The target is a phosphoesterase from Eubacteriales Family XIII. Incertae Sedis: MQILVLADTHGKLDEARRVILEHPDASYIIHLGNTFEDAFDLERQTSRAIIPVMGNNDGFGQIYGVPKDRVLTTSAGKIFLTHGHRYGVKSGWENLAYEARQKGCVAAFFGHTHQAVLGECDGITIFNPGSISYPRDGSNGSYGIVEIEDNKMNCYTVELGFE

The starting binder is a nanobody: QVQLVESGGGMVQPGGSLRLSCAASGFTFRVYFESWVRRAPGKGPEWVSVIESYIGDKSYADSVEGRFTISRDNAKNTLYLQMNSLKPEDTALYYCARLVSGPPGIELYWGQGTQVTVSS

The target site includes a helical face bearing Phe40, Glu43 and Arg44, a stretch from Gln62 to Pro67, and strand and loop residues including Tyr28, Ala49 to Pro52, and Arg70. Numbering runs sequentially along each chain, without an antibody scheme. All structures and outcomes here are computed, not measured.

Each mutant is made from the incumbent, the best design so far, and compared with it. The starting nanobody has no reliably predicted position on the target, so its contacts are unknown.

## Mutant 1: position 101

What does asparagine in place of Ser101 do in the binder's CDR3?

The mutant is a poorer predicted binder. The amide offers more ways to hydrogen bond, but the model gives it no dependable partner.

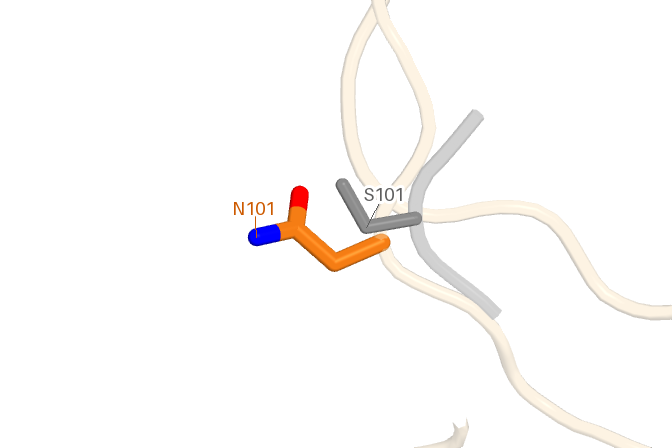
Asparagine in place of Ser101, with the old binder laid onto the new pose and no target residue near enough to draw; in close-ups, old side chains are gray, new ones orange and target residues blue. These views use one predicted model apiece and draw its polar contacts as dashes; the text goes by what most predictions agree on, which may be fewer bonds.

## Mutant 2: positions 33 and 55

How does the binder fare with glutamine in place of Phe33 in CDR1 and arginine in place of Ile55 in CDR2?

It becomes a poorer predicted binder. Both mutations trade hydrophobic groups for polar ones, but the complex remains uncertain and neither can be singled out.

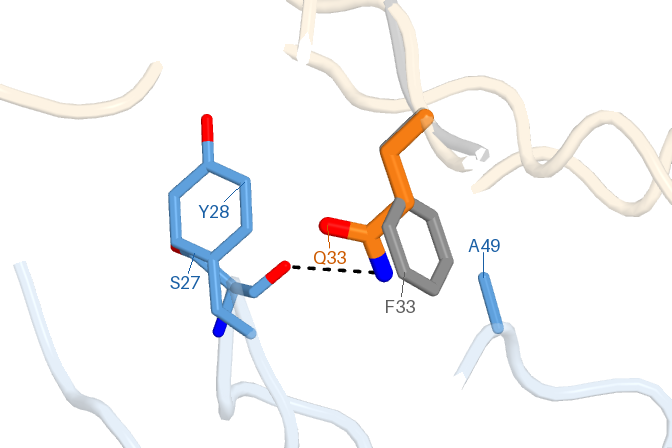
Glutamine in place of Phe33, with the old binder laid onto the new pose and target Ser27, Tyr28 and Ala49 drawn.

## Mutant 3: position 30

What follows from leucine in place of Arg30, which removes a positive charge from CDR1?

A poorer predicted binder results. Without a settled placement, no contact can explain it.

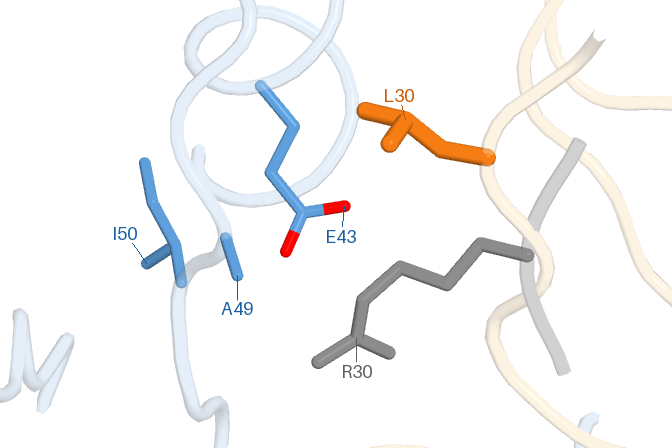
Leucine in place of Arg30, with target Glu43, Ala49 and Ile50.

## Mutant 4: positions 30 and 54

What about histidine in place of Arg30 in CDR1, together with glutamine in place of Tyr54 in CDR2?

This pair makes a poorer predicted binder. Its docking is unresolved, and the two effects cannot be separated.

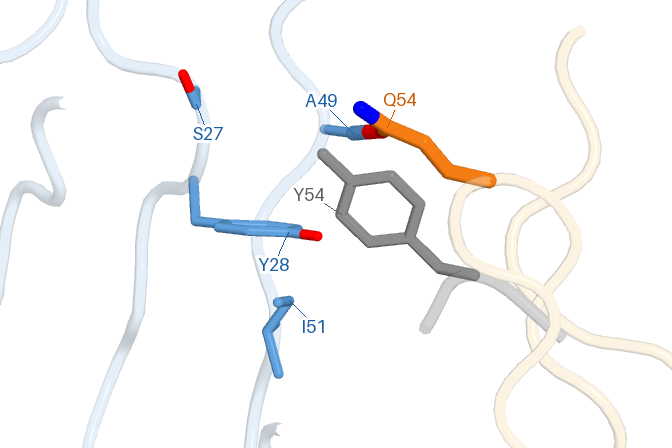
Glutamine in place of Tyr54, with target Ser27, Tyr28, Ala49 and Ile51.

## Mutant 5: positions 57 and 105

What happens with asparagine in place of Asp57 in CDR2 and alanine in place of Gly105 in CDR3?

The result is a poorer predicted binder. A negative charge and some backbone freedom are gone, but the structure is too uncertain to say which matters.

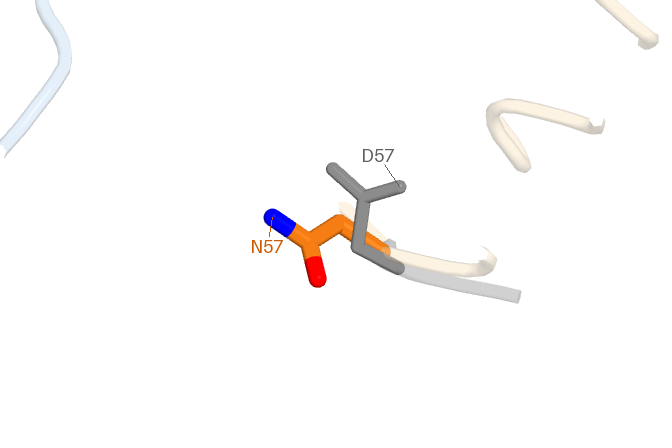
Asparagine in place of Asp57, with the old binder laid onto the new pose and no target residue near enough to draw.

## Mutant 6: positions 55 and 57

How does CDR2 take phenylalanine in place of Ile55 and serine in place of Asp57?

Adding the ring and removing the charge gives a poorer predicted binder, with no trustworthy contacts to interpret.

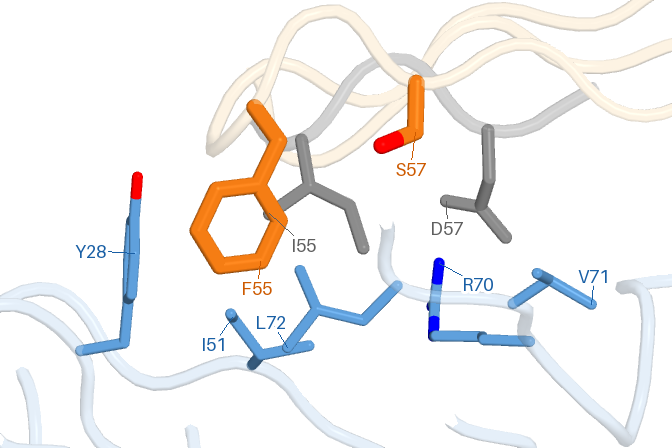
Phenylalanine in place of Ile55 and serine in place of Asp57, with target Tyr28, Ile51, Arg70 and Leu72.

## Mutant 7: position 52

What is the effect of proline in place of Glu52 in CDR2?

The mutant is a poorer predicted binder. Proline removes an acid and restricts the backbone, though the uncertain complex leaves the cause open.

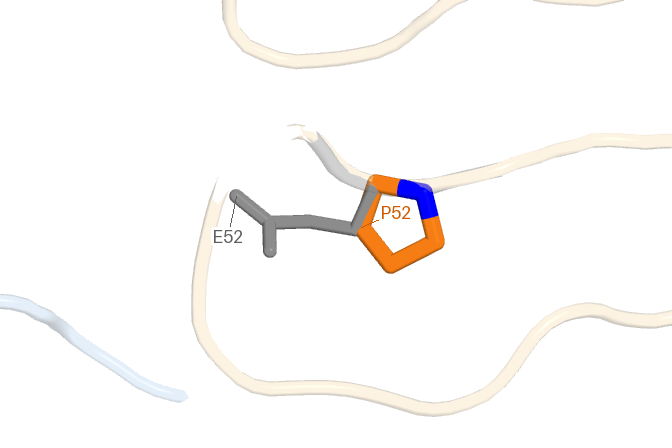
Proline in place of Glu52, with the old binder laid onto the new pose and no target residue near enough to draw.

## Mutant 8: position 35

What does lysine in place of Ser35, a long cation for a small polar group, do in CDR1?

It yields a poorer predicted binder, with no firm placement to show why. The starting design is still the incumbent.

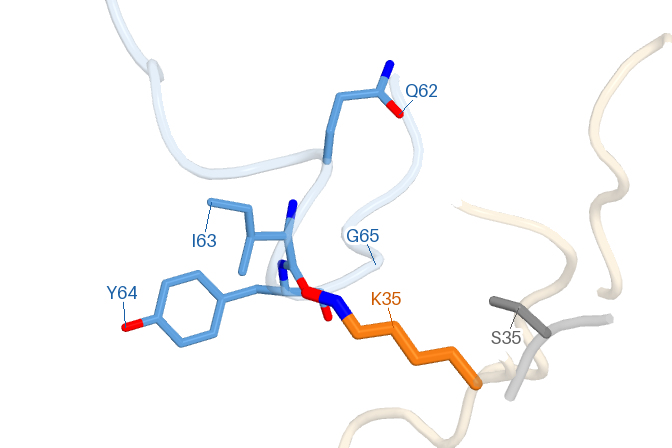
Lysine in place of Ser35, with target Gln62, Ile63, Tyr64 and Gly65.

## Mutant 9: position 32

What does arginine in place of Tyr32, a long cation for an aromatic ring, do in CDR1?

This mutant is a far better predicted binder and becomes the incumbent. The nanobody now has a well-defined position. Its Arg32 lies against target Phe40, forms a salt bridge with target Glu43 and hydrogen bonds to the backbone of target Ile50. Arginine probably suits this spot because its long side chain can rest on a ring while its guanidinium group donates to both an acid and a backbone carbonyl.

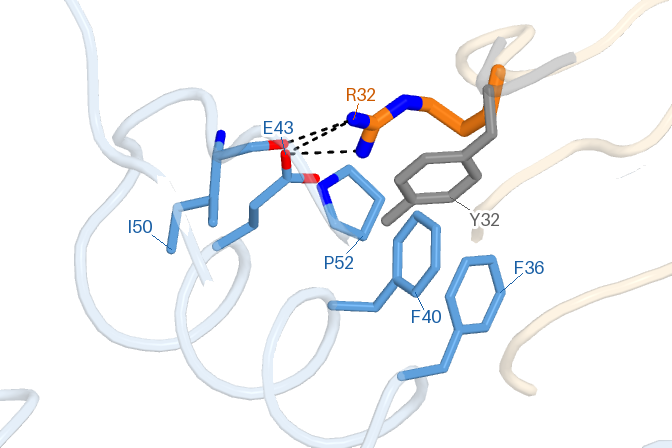
Arginine in place of Tyr32, with target Phe36, Phe40, Glu43, Ile50 and Pro52.

## Mutant 10: positions 32 and 33

What happens with lysine in place of Arg32 and asparagine in place of Phe33? In the incumbent, Arg32 meets target Phe40, Glu43 and Ile50, while Phe33 nestles among target Phe36, Pro52, Val66, Pro67 and Arg70.

The pair gives a far poorer predicted binder, and the defined placement disappears. Keeping a positive charge at 32 is not enough here, though the loss could stem from the missing guanidinium, the missing ring or both.

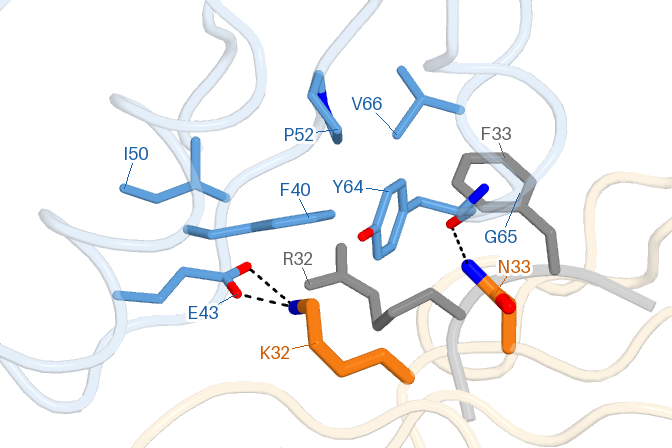
Lysine in place of Arg32 and asparagine in place of Phe33, with target Phe40, Glu43, Ile50, Pro52 and Val66.

## Mutant 11: position 32

How does asparagine in place of Arg32 alone compare, at the binder position that meets target Phe40, Glu43 and Ile50?

It makes a far poorer predicted binder. Asn32 still touches target Phe40 and hydrogen bonds to Glu43, but the salt bridge and the bond to the Ile50 backbone are gone. Binder Tyr54 also leaves target Tyr28 for Glu43 and Ile50. A short, neutral amide seems to lack the reach and charge to hold the arrangement.

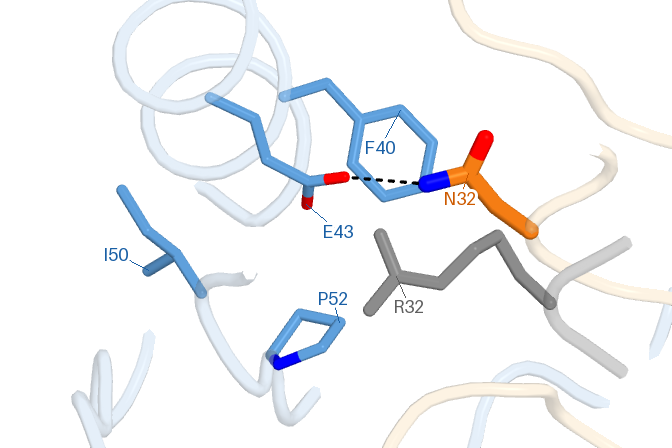
Asparagine in place of Arg32, with target Phe40, Glu43, Ile50 and Pro52.

## Mutant 12: position 101

What does asparagine in place of Ser101 do in the present incumbent, where this CDR3 serine rests on target Phe40?

The mutant is a better predicted binder, and the mutation is carried forward. Asn101 packs against target Phe40 and Arg44, and hydrogen bonds to Glu43, Arg44 and the Phe40 backbone. Other contacts shift, with binder Phe33 trading target Phe36 for Phe40 and Gly65.

An amide both donates and accepts hydrogen bonds, which suits neighbouring acidic and basic residues. The same mutation is unfavorable in Mutant 1, so its benefit probably depends on binder Arg32 holding the nanobody in place.

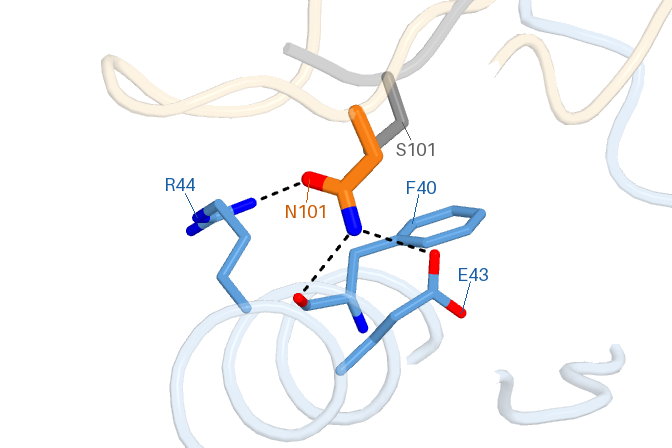
Asparagine in place of Ser101, with target Phe40, Glu43 and Arg44.

## Mutant 13: positions 52 and 102

What comes of aspartate in place of Glu52 in CDR2 and lysine in place of Gly102 in CDR3? Glu52 lies against target Arg70 in a salt bridge, and Gly102 only grazes target Arg44.

A better predicted binder emerges, and both mutations join the incumbent. Asp52 keeps the packing and salt bridge, while Lys102 makes the same marginal contact as glycine. Binder Tyr54 loses a hydrogen bond to the target's Ser27 backbone, and binder Ile55 parts from target Arg70 and Leu72. The shorter acid may hold its bridge with less flexibility, but the contacts do not explain the gain, and neither mutation can take sole credit.

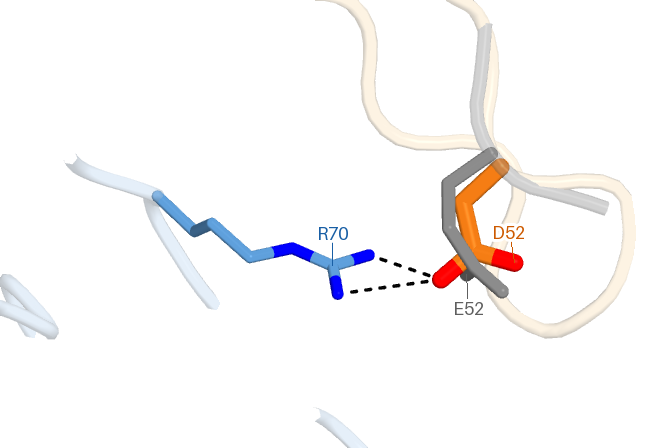
Aspartate in place of Glu52, with target Arg70.

## Mutant 14: position 33

What does tyrosine in place of Phe33 change? This CDR1 ring now touches target Phe40, Pro52, Gly65, Val66, Pro67 and Arg70.

The added hydroxyl makes a poorer predicted binder. Tyr33 hydrogen bonds to target Arg70 but no longer packs against it or Pro67, and binder Arg32 comes off target Phe40. The new bond apparently does not repay the disturbed packing.

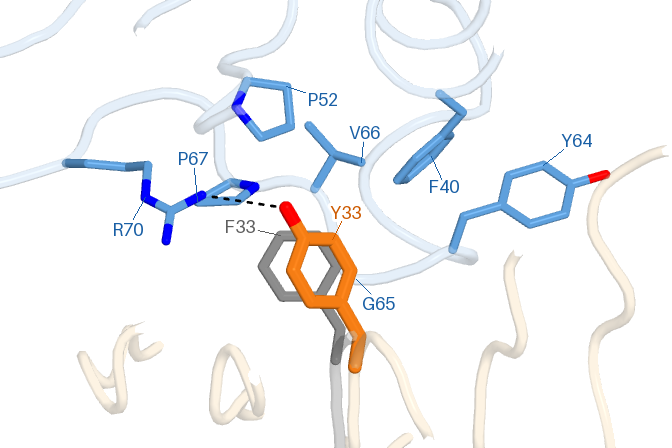
Tyrosine in place of Phe33, with target Phe40, Pro52, Val66, Pro67 and Arg70.

## Mutant 15: positions 35 and 54

How do valine in place of Ser35 in CDR1 and leucine in place of Tyr54 in CDR2 fare? Ser35 just brushes target Gly65, while Tyr54 covers target Tyr28, Ala49 and Ile51.

Together they give a poorer predicted binder. Val35 makes fuller contact with target Gly65, but Leu54 reaches only Ala49, and binder Phe33 loses target Arg70. Leucine may be too small to span the patch that the ring covers, although the valine could also contribute.

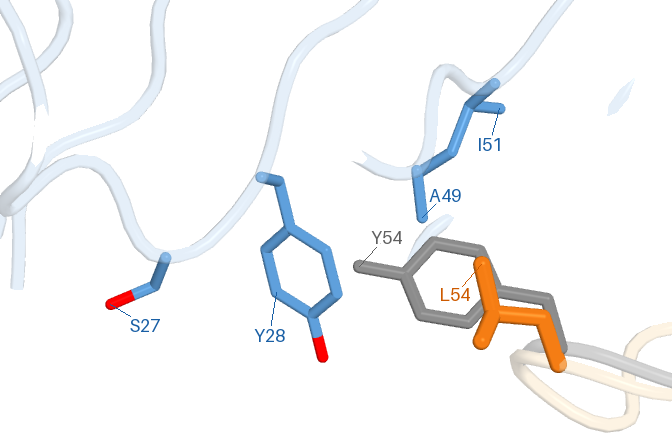
Leucine in place of Tyr54, with target Ser27, Tyr28, Ala49 and Ile51.

## Mutant 16: positions 32 and 106

What about leucine in place of Arg32 in CDR1 with proline in place of Ile106 in CDR3? Both old residues touch target Phe40, and the arginine also bonds to target Glu43 and Ile50.

This is a far poorer predicted binder. Both new residues still touch Phe40, but the arginine's polar bonds vanish and binder Tyr54 leaves target Tyr28 and Ala49. Hydrophobic contact alone seems insufficient at 32, though proline may add its own cost.

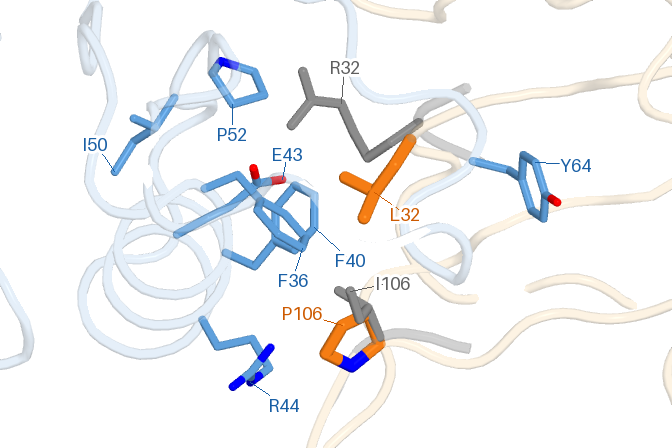
Leucine in place of Arg32 and proline in place of Ile106, with target Phe40, Glu43, Arg44, Ile50 and Tyr64.

## Mutant 17: position 57

What follows from tyrosine in place of Asp57, a CDR2 residue that forms a salt bridge with target Arg70?

The mutant is a far poorer predicted binder. Tyr57 lies against Arg70 without pairing with its charge. Binder Phe33 and Asp52 both lose their packing on that arginine, and Phe33 also loses target Pro67. The likely cost is the missing salt bridge, compounded by a bulky ring unsettling its neighbours.

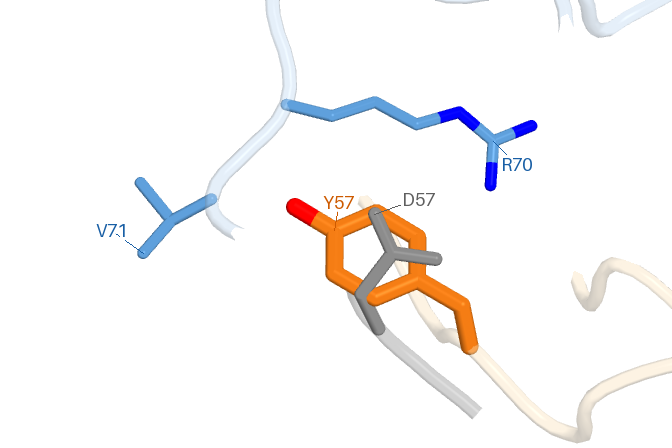
Tyrosine in place of Asp57, with target Arg70 and Val71.

## Mutant 18: position 32

What does alanine in place of Arg32 do at the binder's contact with target Phe40, Glu43 and Ile50?

It leaves a far poorer predicted binder. Ala32 retains only the contact with Phe40, and binder Phe33 loses target Phe40, Gly65 and Arg70. As with asparagine and leucine, touching Phe40 appears to be no substitute for arginine's polar bonds.

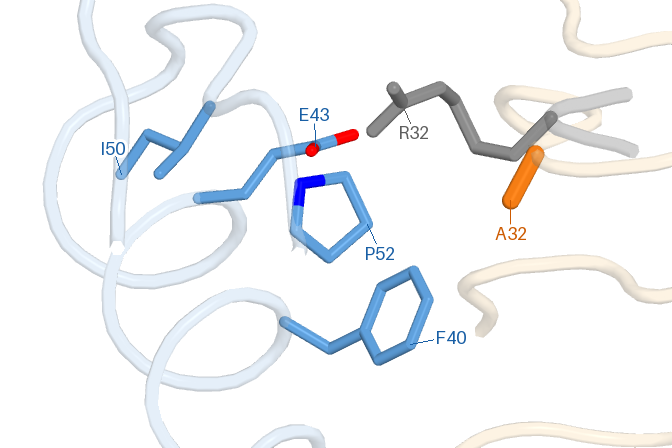
Alanine in place of Arg32, with target Phe40, Glu43, Ile50 and Pro52.

## What the target wants

The best design overall is Mutant 13: QVQLVESGGGMVQPGGSLRLSCAASGFTFRVRFESWVRRAPGKGPEWVSVIDSYIGDKSYADSVEGRFTISRDNAKNTLYLQMNSLKPEDTALYYCARLVNKPPGIELYWGQGTQVTVSS

It carries arginine in place of Tyr32, aspartate in place of Glu52, asparagine in place of Ser101 and lysine in place of Gly102. It is a far better predicted binder than the start, with a confidently modelled interface.

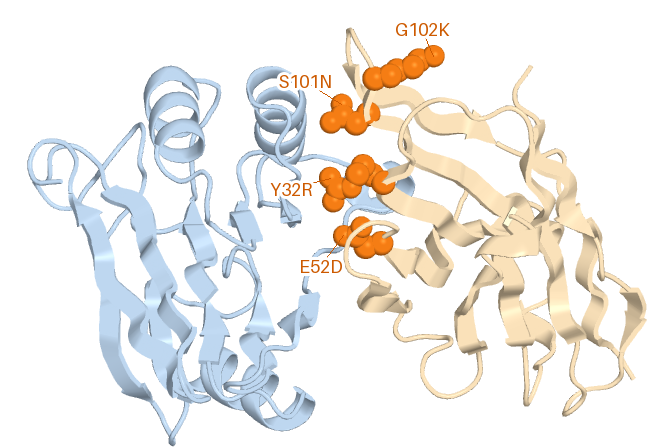
The whole final complex, with the target pale blue, the binder pale orange and the side chains that differ from the start as orange spheres.

Above all, the predictions favor arginine at binder position 32, joining target Phe40, Glu43 and the Ile50 backbone. With that anchor present, they favor asparagine at 101 to hydrogen bond along the same target helix. They also favor acids at binder positions 52 and 57 around target Arg70, phenylalanine at 33 against the largely hydrophobic centre of the site, and probably an aromatic ring at 54 over target Tyr28, Ala49 and Ile51.

Hydrophobic binder residues support this core in the model. Ile55 meets target Tyr28 and Ile51, the CDR3 residues Leu99, Ile106 and Leu108 together cover target Phe40 and Tyr64, and framework Pro45 and Trp110 meet target Ile63, though no mutant isolates their contributions.

The predictions disfavor short or uncharged side chains at binder position 32, an added hydroxyl at 33, and a bulky neutral ring in place of the acid at 57.